Q: The target is a CheY-like response regulator receiver domain protein from Methanomicrobiales.

Target sequence: MSGILVVDDKPAHRDQIAEILTNAGYLVTGKASSGAEAITMFHQMEPDLVTLDLIMPDMNGMDLLRIMKGTSPMVSFLICTSICHEMIADLAKRSGADALFHKPISDSSLLAAVSKILGAPHQEKEA

Starting minibinder: QPPFEVSKEELKEIFEEIVEKLKEKGEEFKDIVEFIEEEEDELDSPPELYDALMNIVSNQDLPYEEKKKMQEYISELFSEVLDEMEKR

All structures and binding effects here are computed, not measured.

What does Y50F+K67Y+Q71I do?

A: The modelled interaction gets much weaker. On the binder's helix 3, Phe50 keeps its predecessor's contacts with target Met87 and Ile88 and adds Ile83. On helix 4, replacing Lys67 and Gln71 removes hydrogen bonds to the backbone of target Pro57 and Met56, and both new residues lie against Ile55. Those lost bonds may matter, but no mutation is tested alone.

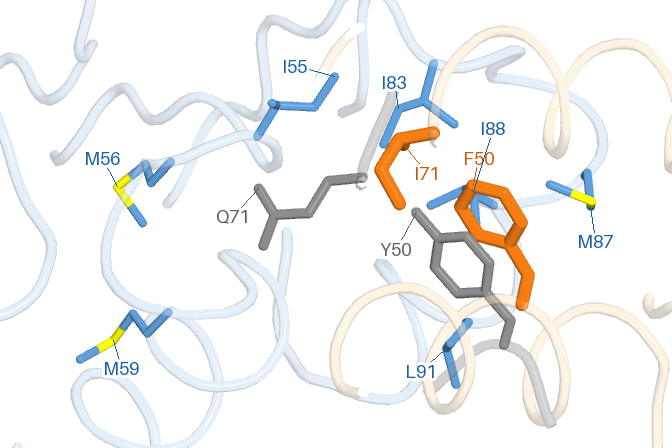
Y50F and Q71I near target Ile55, Met56, Met87 and Ile88, with old side chains gray, new ones orange and target residues blue. Throughout, dashed lines are the polar contacts of just the one model drawn; a bond that most other predictions lack is treated as absent in the text.

Q: What about P47F+Y64L+E72L?

A: It is predicted to diminish binding sharply. Binder Phe47 still meets target Met87 and Leu91, and Leu72 still meets Ile55. Leu64 lacks the tyrosine's hydrogen bond to target Asp9, and binder Lys67 loses its bond to the Pro57 backbone. Phenylalanine may also be too bulky for position 47.

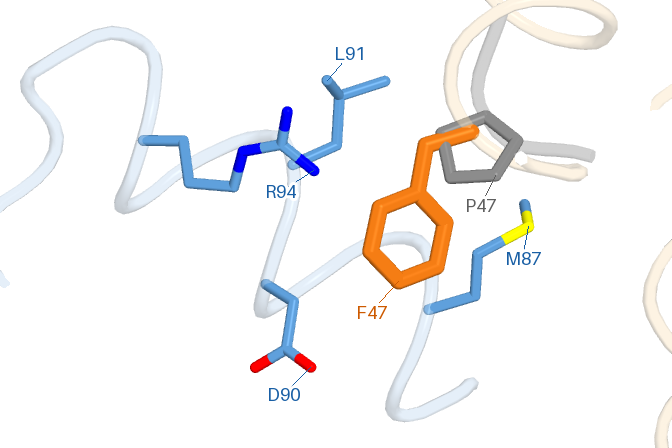
P47F with target Met87, Asp90, Leu91 and Arg94.

Q: How does D51E+L82N fare?

A: Predicted affinity is far lower, and no reliable complex emerges. In the running best, binder Asp51 hydrogen-bonds to target Asn60 and forms a salt bridge with Arg66, while Leu82 rests on His85 and Met87. A longer acid could misalign the first site, and a polar amide could suit the second poorly.

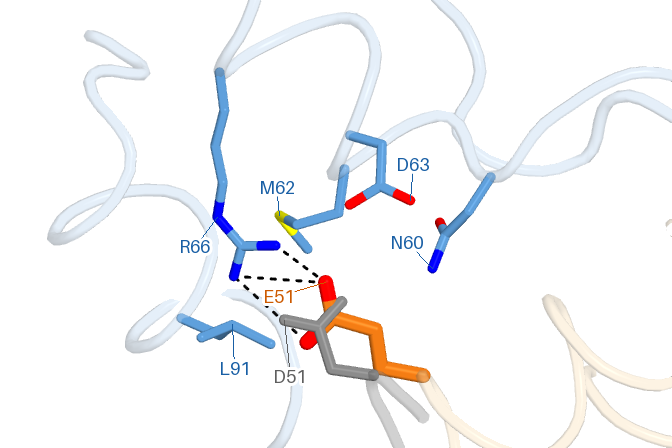
D51E with target Asn60, Asp63 and Arg66.

Q: And M54R+E72M+E86P?

A: This is computed to be highly unfavorable, with the binder's placement left uncertain. Its Met54 normally lies against target Asn60 and its Glu72 against Ile55, while its Glu86 only grazes His85. Arginine may be hard to accommodate at the interface, and proline could disturb the end of helix 4.

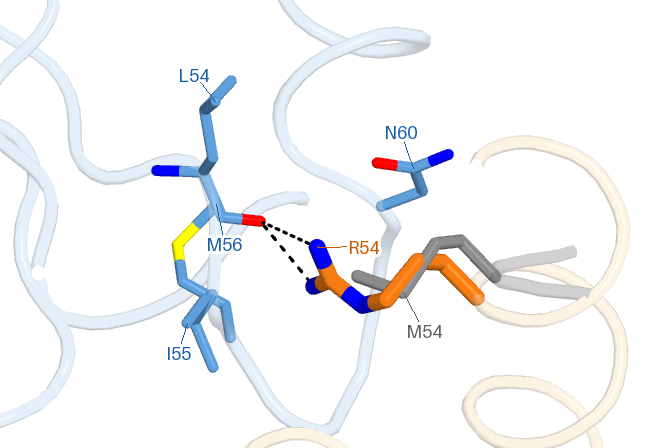
M54R with target Leu54, Ile55, Met56 and Asn60.

Q: What happens with S58D+Q71M?

A: The modelled interaction weakens greatly, and the binding geometry is again unresolved. Binder Ser58 sits against target Met59, where a charge may be unwelcome. Methionine at 71 also cannot reproduce the glutamine's hydrogen bond to the target's Met56 backbone.

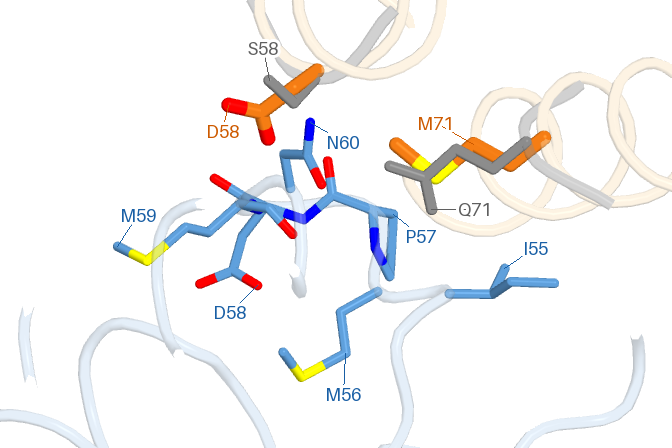
S58D and Q71M with target Ile55, Met56 and Met59.

Q: What comes of P3E+D51M+S79T?

A: Predicted affinity falls a long way. Binder Met51 trades the polar links to target Asn60 and Arg66 for nonpolar contact with Met62 and Leu91, and Met54 also leaves Asn60. Thr79 gives up target His85, and position 3 has no stable partner before or after. Both trials replacing Asp51 suggest that its short carboxylate matters, though neither isolates it.

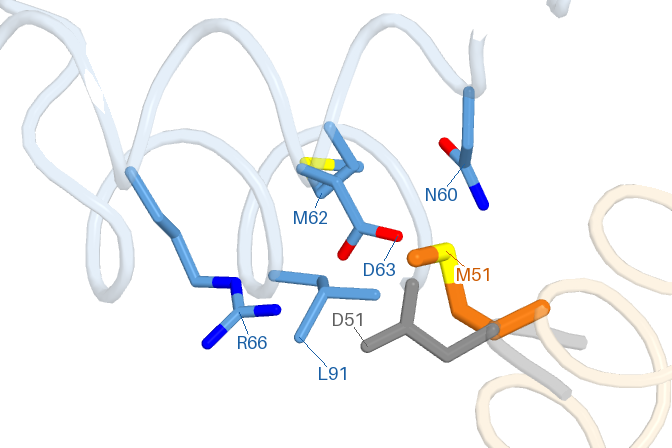
D51M with target Asn60, Met62, Arg66 and Leu91.

Q: How about Y50H+D83E?

A: It is computed to be unfavorable. Binder His50 keeps target Ile88 but loses Met87, as does binder Phe78. Glu83 rests on target His85 without the aspartate's hydrogen bond. Despite a few new contacts nearby, the smaller, more polar ring probably covers this hydrophobic patch less well.

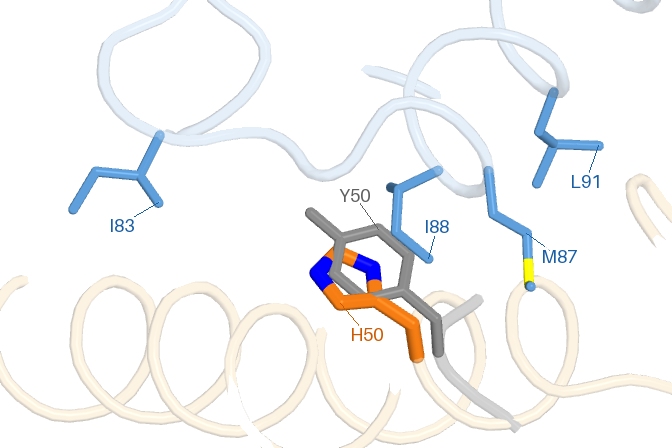
Y50H with target Ile83, Met87, Ile88 and Leu91.

Q: What does P3S+F4Y+Q71I give?

A: Predicted affinity is about the same. In the binder's N-terminal loop, Tyr4 keeps target Glu86 and Met87 and adds His85, while Ser3 takes over the contact with Asp90. Ile71 stays on target Ile55 without bonding to Met56. That bond therefore seems dispensable here, unless the loop mutations compensate.

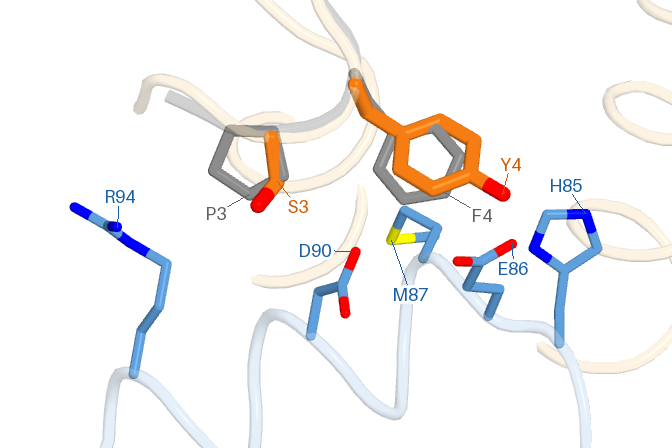
F4Y and P3S with target His85, Glu86, Met87 and Asp90.

Q: And Y50W+N55L+D83Q?

A: These are predicted to diminish binding severely, leaving no dependable pose. Tryptophan may overfill the space binder Tyr50 occupies beside target Met87 and Ile88. Leucine cannot make binder Asn55's hydrogen bond to target Asn60, and Gln83 alters a hydrogen-bonding partner of His85.

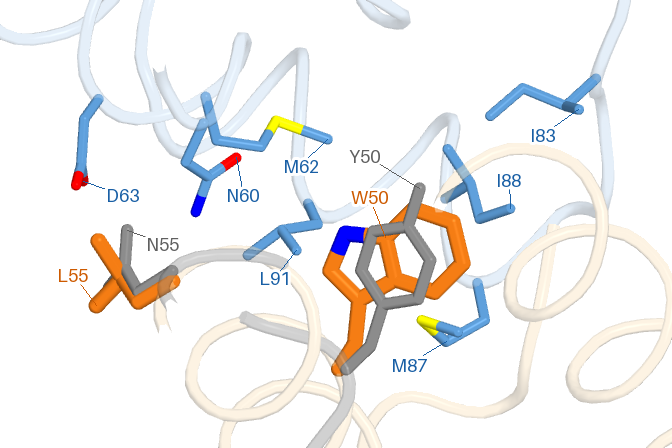
N55L and Y50W, laid onto the earlier design's pose, with target Asn60, Met87 and Ile88.

Q: What is the effect of K67E+E86I?

A: The modelled interaction gets far weaker. Binder Glu67 still touches target Pro57, but its hydrogen bond shifts from that residue's backbone to Asp58's. Ile86 loses a marginal contact with target His85. These small shifts explain little, though a negative charge near the target's acidic loop may be costly.

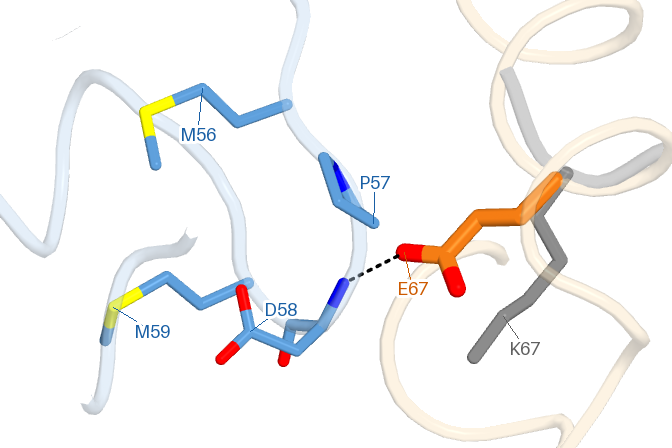
K67E with target Pro57 and Asp58.

Q: How does S75A+F78L turn out?

A: It is predicted to boost binding and becomes the running best. On helix 4, Ala75 keeps target Ile83 and Leu78 keeps Met87. Binder Tyr50 gains target Met62, while Lys68 loses its packing against Asp9. Alanine favors helices and suits a nonpolar neighbor, and the smaller leucine may let the surfaces settle together.

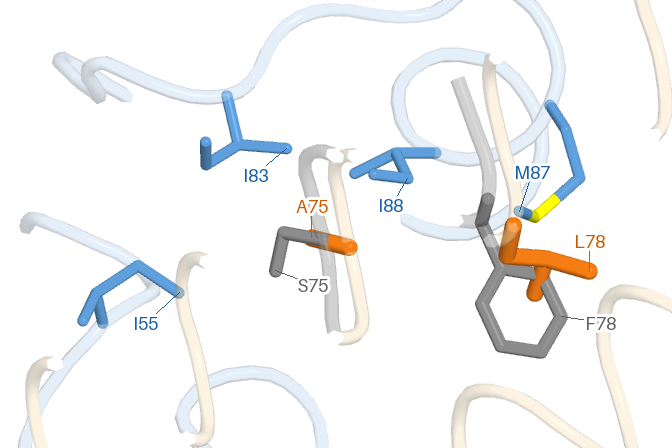
S75A and F78L with target Ile83, Met87 and Ile88.

Q: What does Y64L+S79V do on that background?

A: Predicted affinity is higher, so both mutations are carried forward. Binder Val79 stays on target His85, Tyr50 gains Ile83, and Lys68 packs against Asp9 again. Leu64 lies on target Pro57 and Asp58, and the hydrogen bonds from binder positions 64 and 67 disappear. Better nonpolar packing may outweigh them. They also vanished in the P47F+Y64L+E72L trial, which casts suspicion on its other mutations.

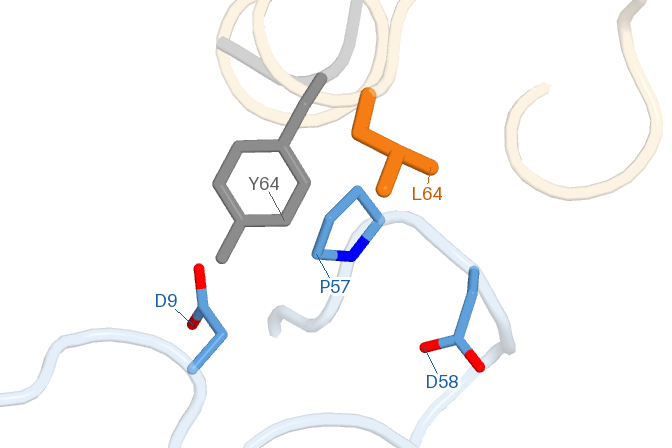
Y64L with target Asp9, Pro57 and Asp58.

Q: What about F4S+L78Y?

A: The pair is computed to be strongly unfavorable. Binder Phe4 spans target His85, Glu86, Met87 and Asp90, whereas serine reaches only Met87. Tyr78 moves from target Met87 to Ile88, binder Pro47 also loses Met87, and Tyr50 loses Ile83 and Leu91. Removing one ring and inserting another plausibly unsettles the whole patch.

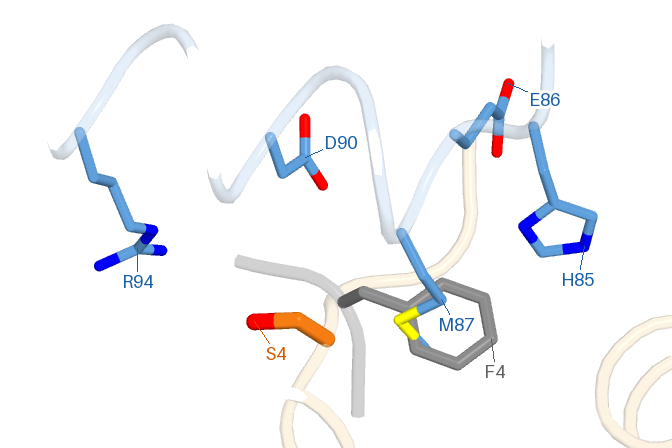
F4S with target His85, Glu86, Met87 and Asp90.

Q: And F4Y+P47A+D83E?

A: The modelled interaction gets stronger, making this the running best. Binder Tyr4 keeps the phenylalanine's contacts and adds a backbone hydrogen bond with target Asp90. Ala47 retains Met87 and Leu91, and the longer Glu83 rests on target His85, which aspartate now only brushed. F4Y and D83E each appeared earlier without a gain, so the benefit may depend on Ala47 or on context.

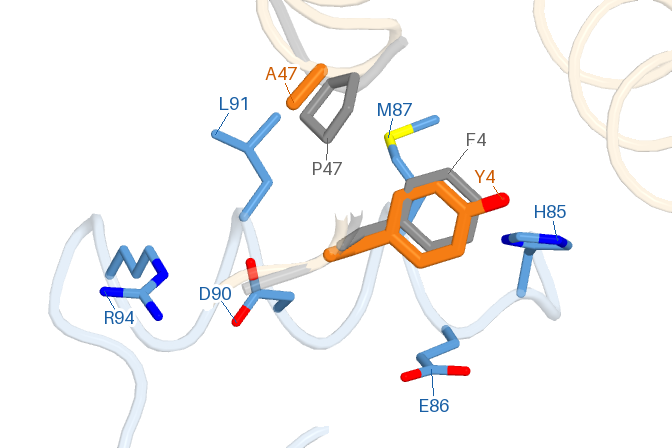
F4Y and P47A with target Met87, Asp90 and Leu91.

Q: What happens with P46Y+L64P?

A: Predicted affinity drops steeply. Binder Tyr46 packs against target Met87 and Leu91, and Pro64 keeps Pro57. However, binder Pro3 leaves target Arg94, and Tyr4 loses His85 and its bond to Asp90. The added ring may displace the N-terminal loop, or proline may strain helix 4.

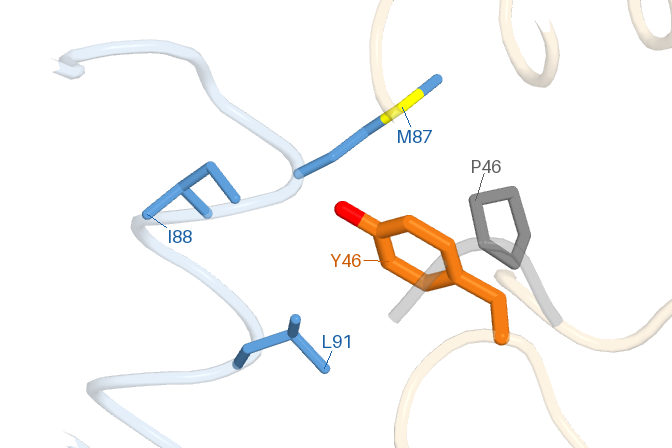
P46Y with target Met87, Ile88 and Leu91.

Q: How does K12E+E86D compare?

A: The modelled interaction is essentially unchanged, and neither mutation is kept. Position 12, on the binder's helix 1, makes no lasting contact either way. Binder Asp86 preserves the hydrogen bond that glutamate now makes to target His85, although Glu83 slips off that histidine. Either acid seems to serve at 86.

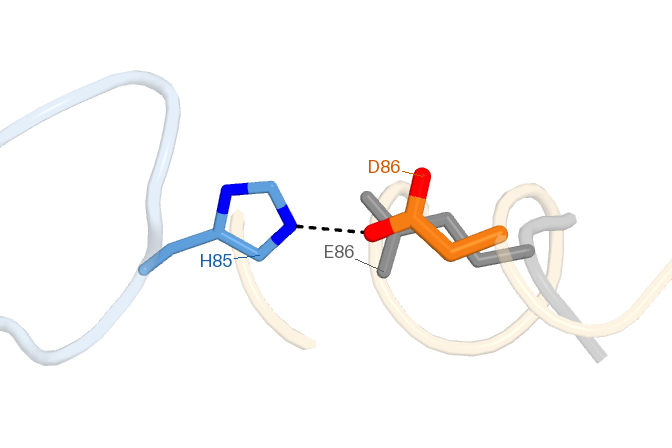
E86D with target His85.

Q: What does Q1W+Y4R do?

A: It is predicted to diminish binding. Binder Trp1 only skims target Arg94, as glutamine did. Arg4 loses the tyrosine's whole footprint on target His85, Glu86, Met87 and Asp90, and binder Pro3 leaves Arg94. Even beside acidic residues, a flexible positive side chain seems a poor substitute for a ring.

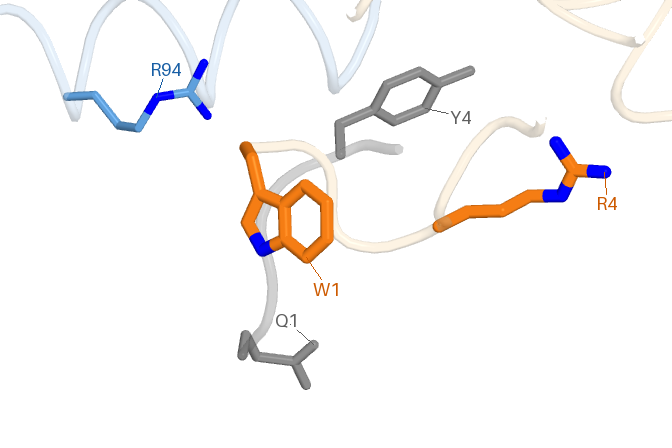
Y4R and Q1W with target Arg94, the old binder laid onto the new pose.

Q: And K67R+K68I?

A: The result is computed to be about neutral, so the running best stands. Binder Arg67 hydrogen-bonds to the target's Pro57 backbone. Ile68 keeps Ile55 and Pro57, giving up both a salt bridge to target Asp9 and a like-charge approach to Lys10. These gains and losses may cancel.

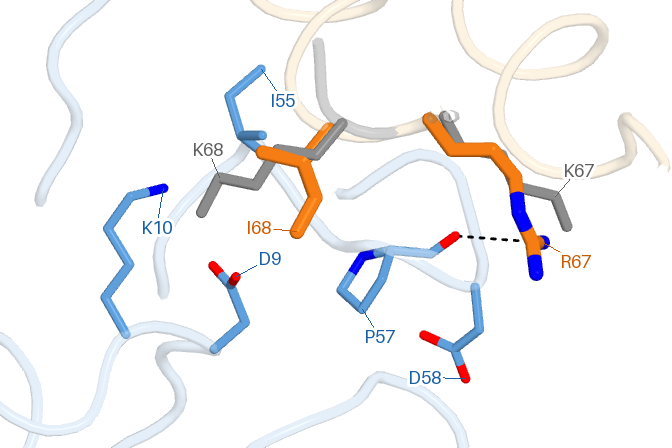
K68I and K67R with target Asp9, Lys10, Ile55 and Pro57.

Q: Which design is best overall?

A: The one carrying F4Y+P47A+Y64L+S75A+F78L+S79V+D83E. Its interface is confidently modelled, and its predicted affinity is far higher than the start's.

Final sequence: QPPYEVSKEELKEIFEEIVEKLKEKGEEFKDIVEFIEEEEDELDSPAELYDALMNIVSNQDLPLEEKKKMQEYIAELLVEVLEEMEKR

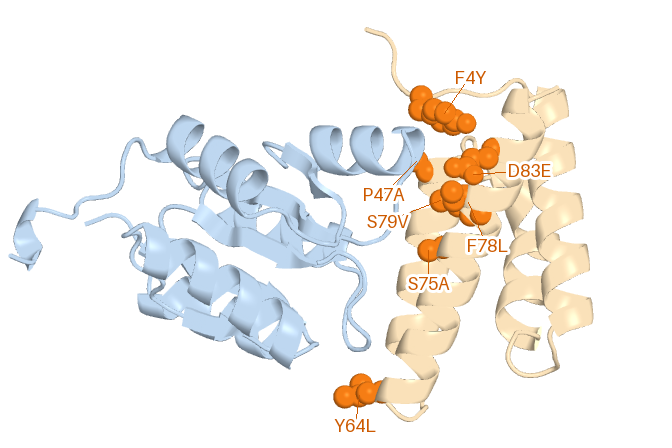
The final complex, target pale blue and binder pale orange, with side chains that differ from the start as orange spheres.

Q: What does this target want from a binder?

A: With the caution that the mutations all came in groups, the predictions favor well-fitted nonpolar cover for target Ile83, Met87, Ile88 and Leu91. Binder Tyr50 is central, supported by small alanines at 47 and 75 and leucines at 78 and 82. An aromatic ring at 4 spans target Glu86, Met87 and Asp90, while binder Val79, Glu83 and an acid at 86 surround His85.

At target Asn60 and Arg66, they favor the binder's polar Asp51 and Asn55, with Met54 and Ser58 alongside. Near target Pro57, they favor leucine at 64 and a positive residue at 67, while 68 and 71 can tolerate isoleucine.

They argue against losing the ring at 4, replacing Asp51 or Tyr50, adding bulk at 46, 47 or 78, placing acids at 58 or 67, and putting proline into helix 4.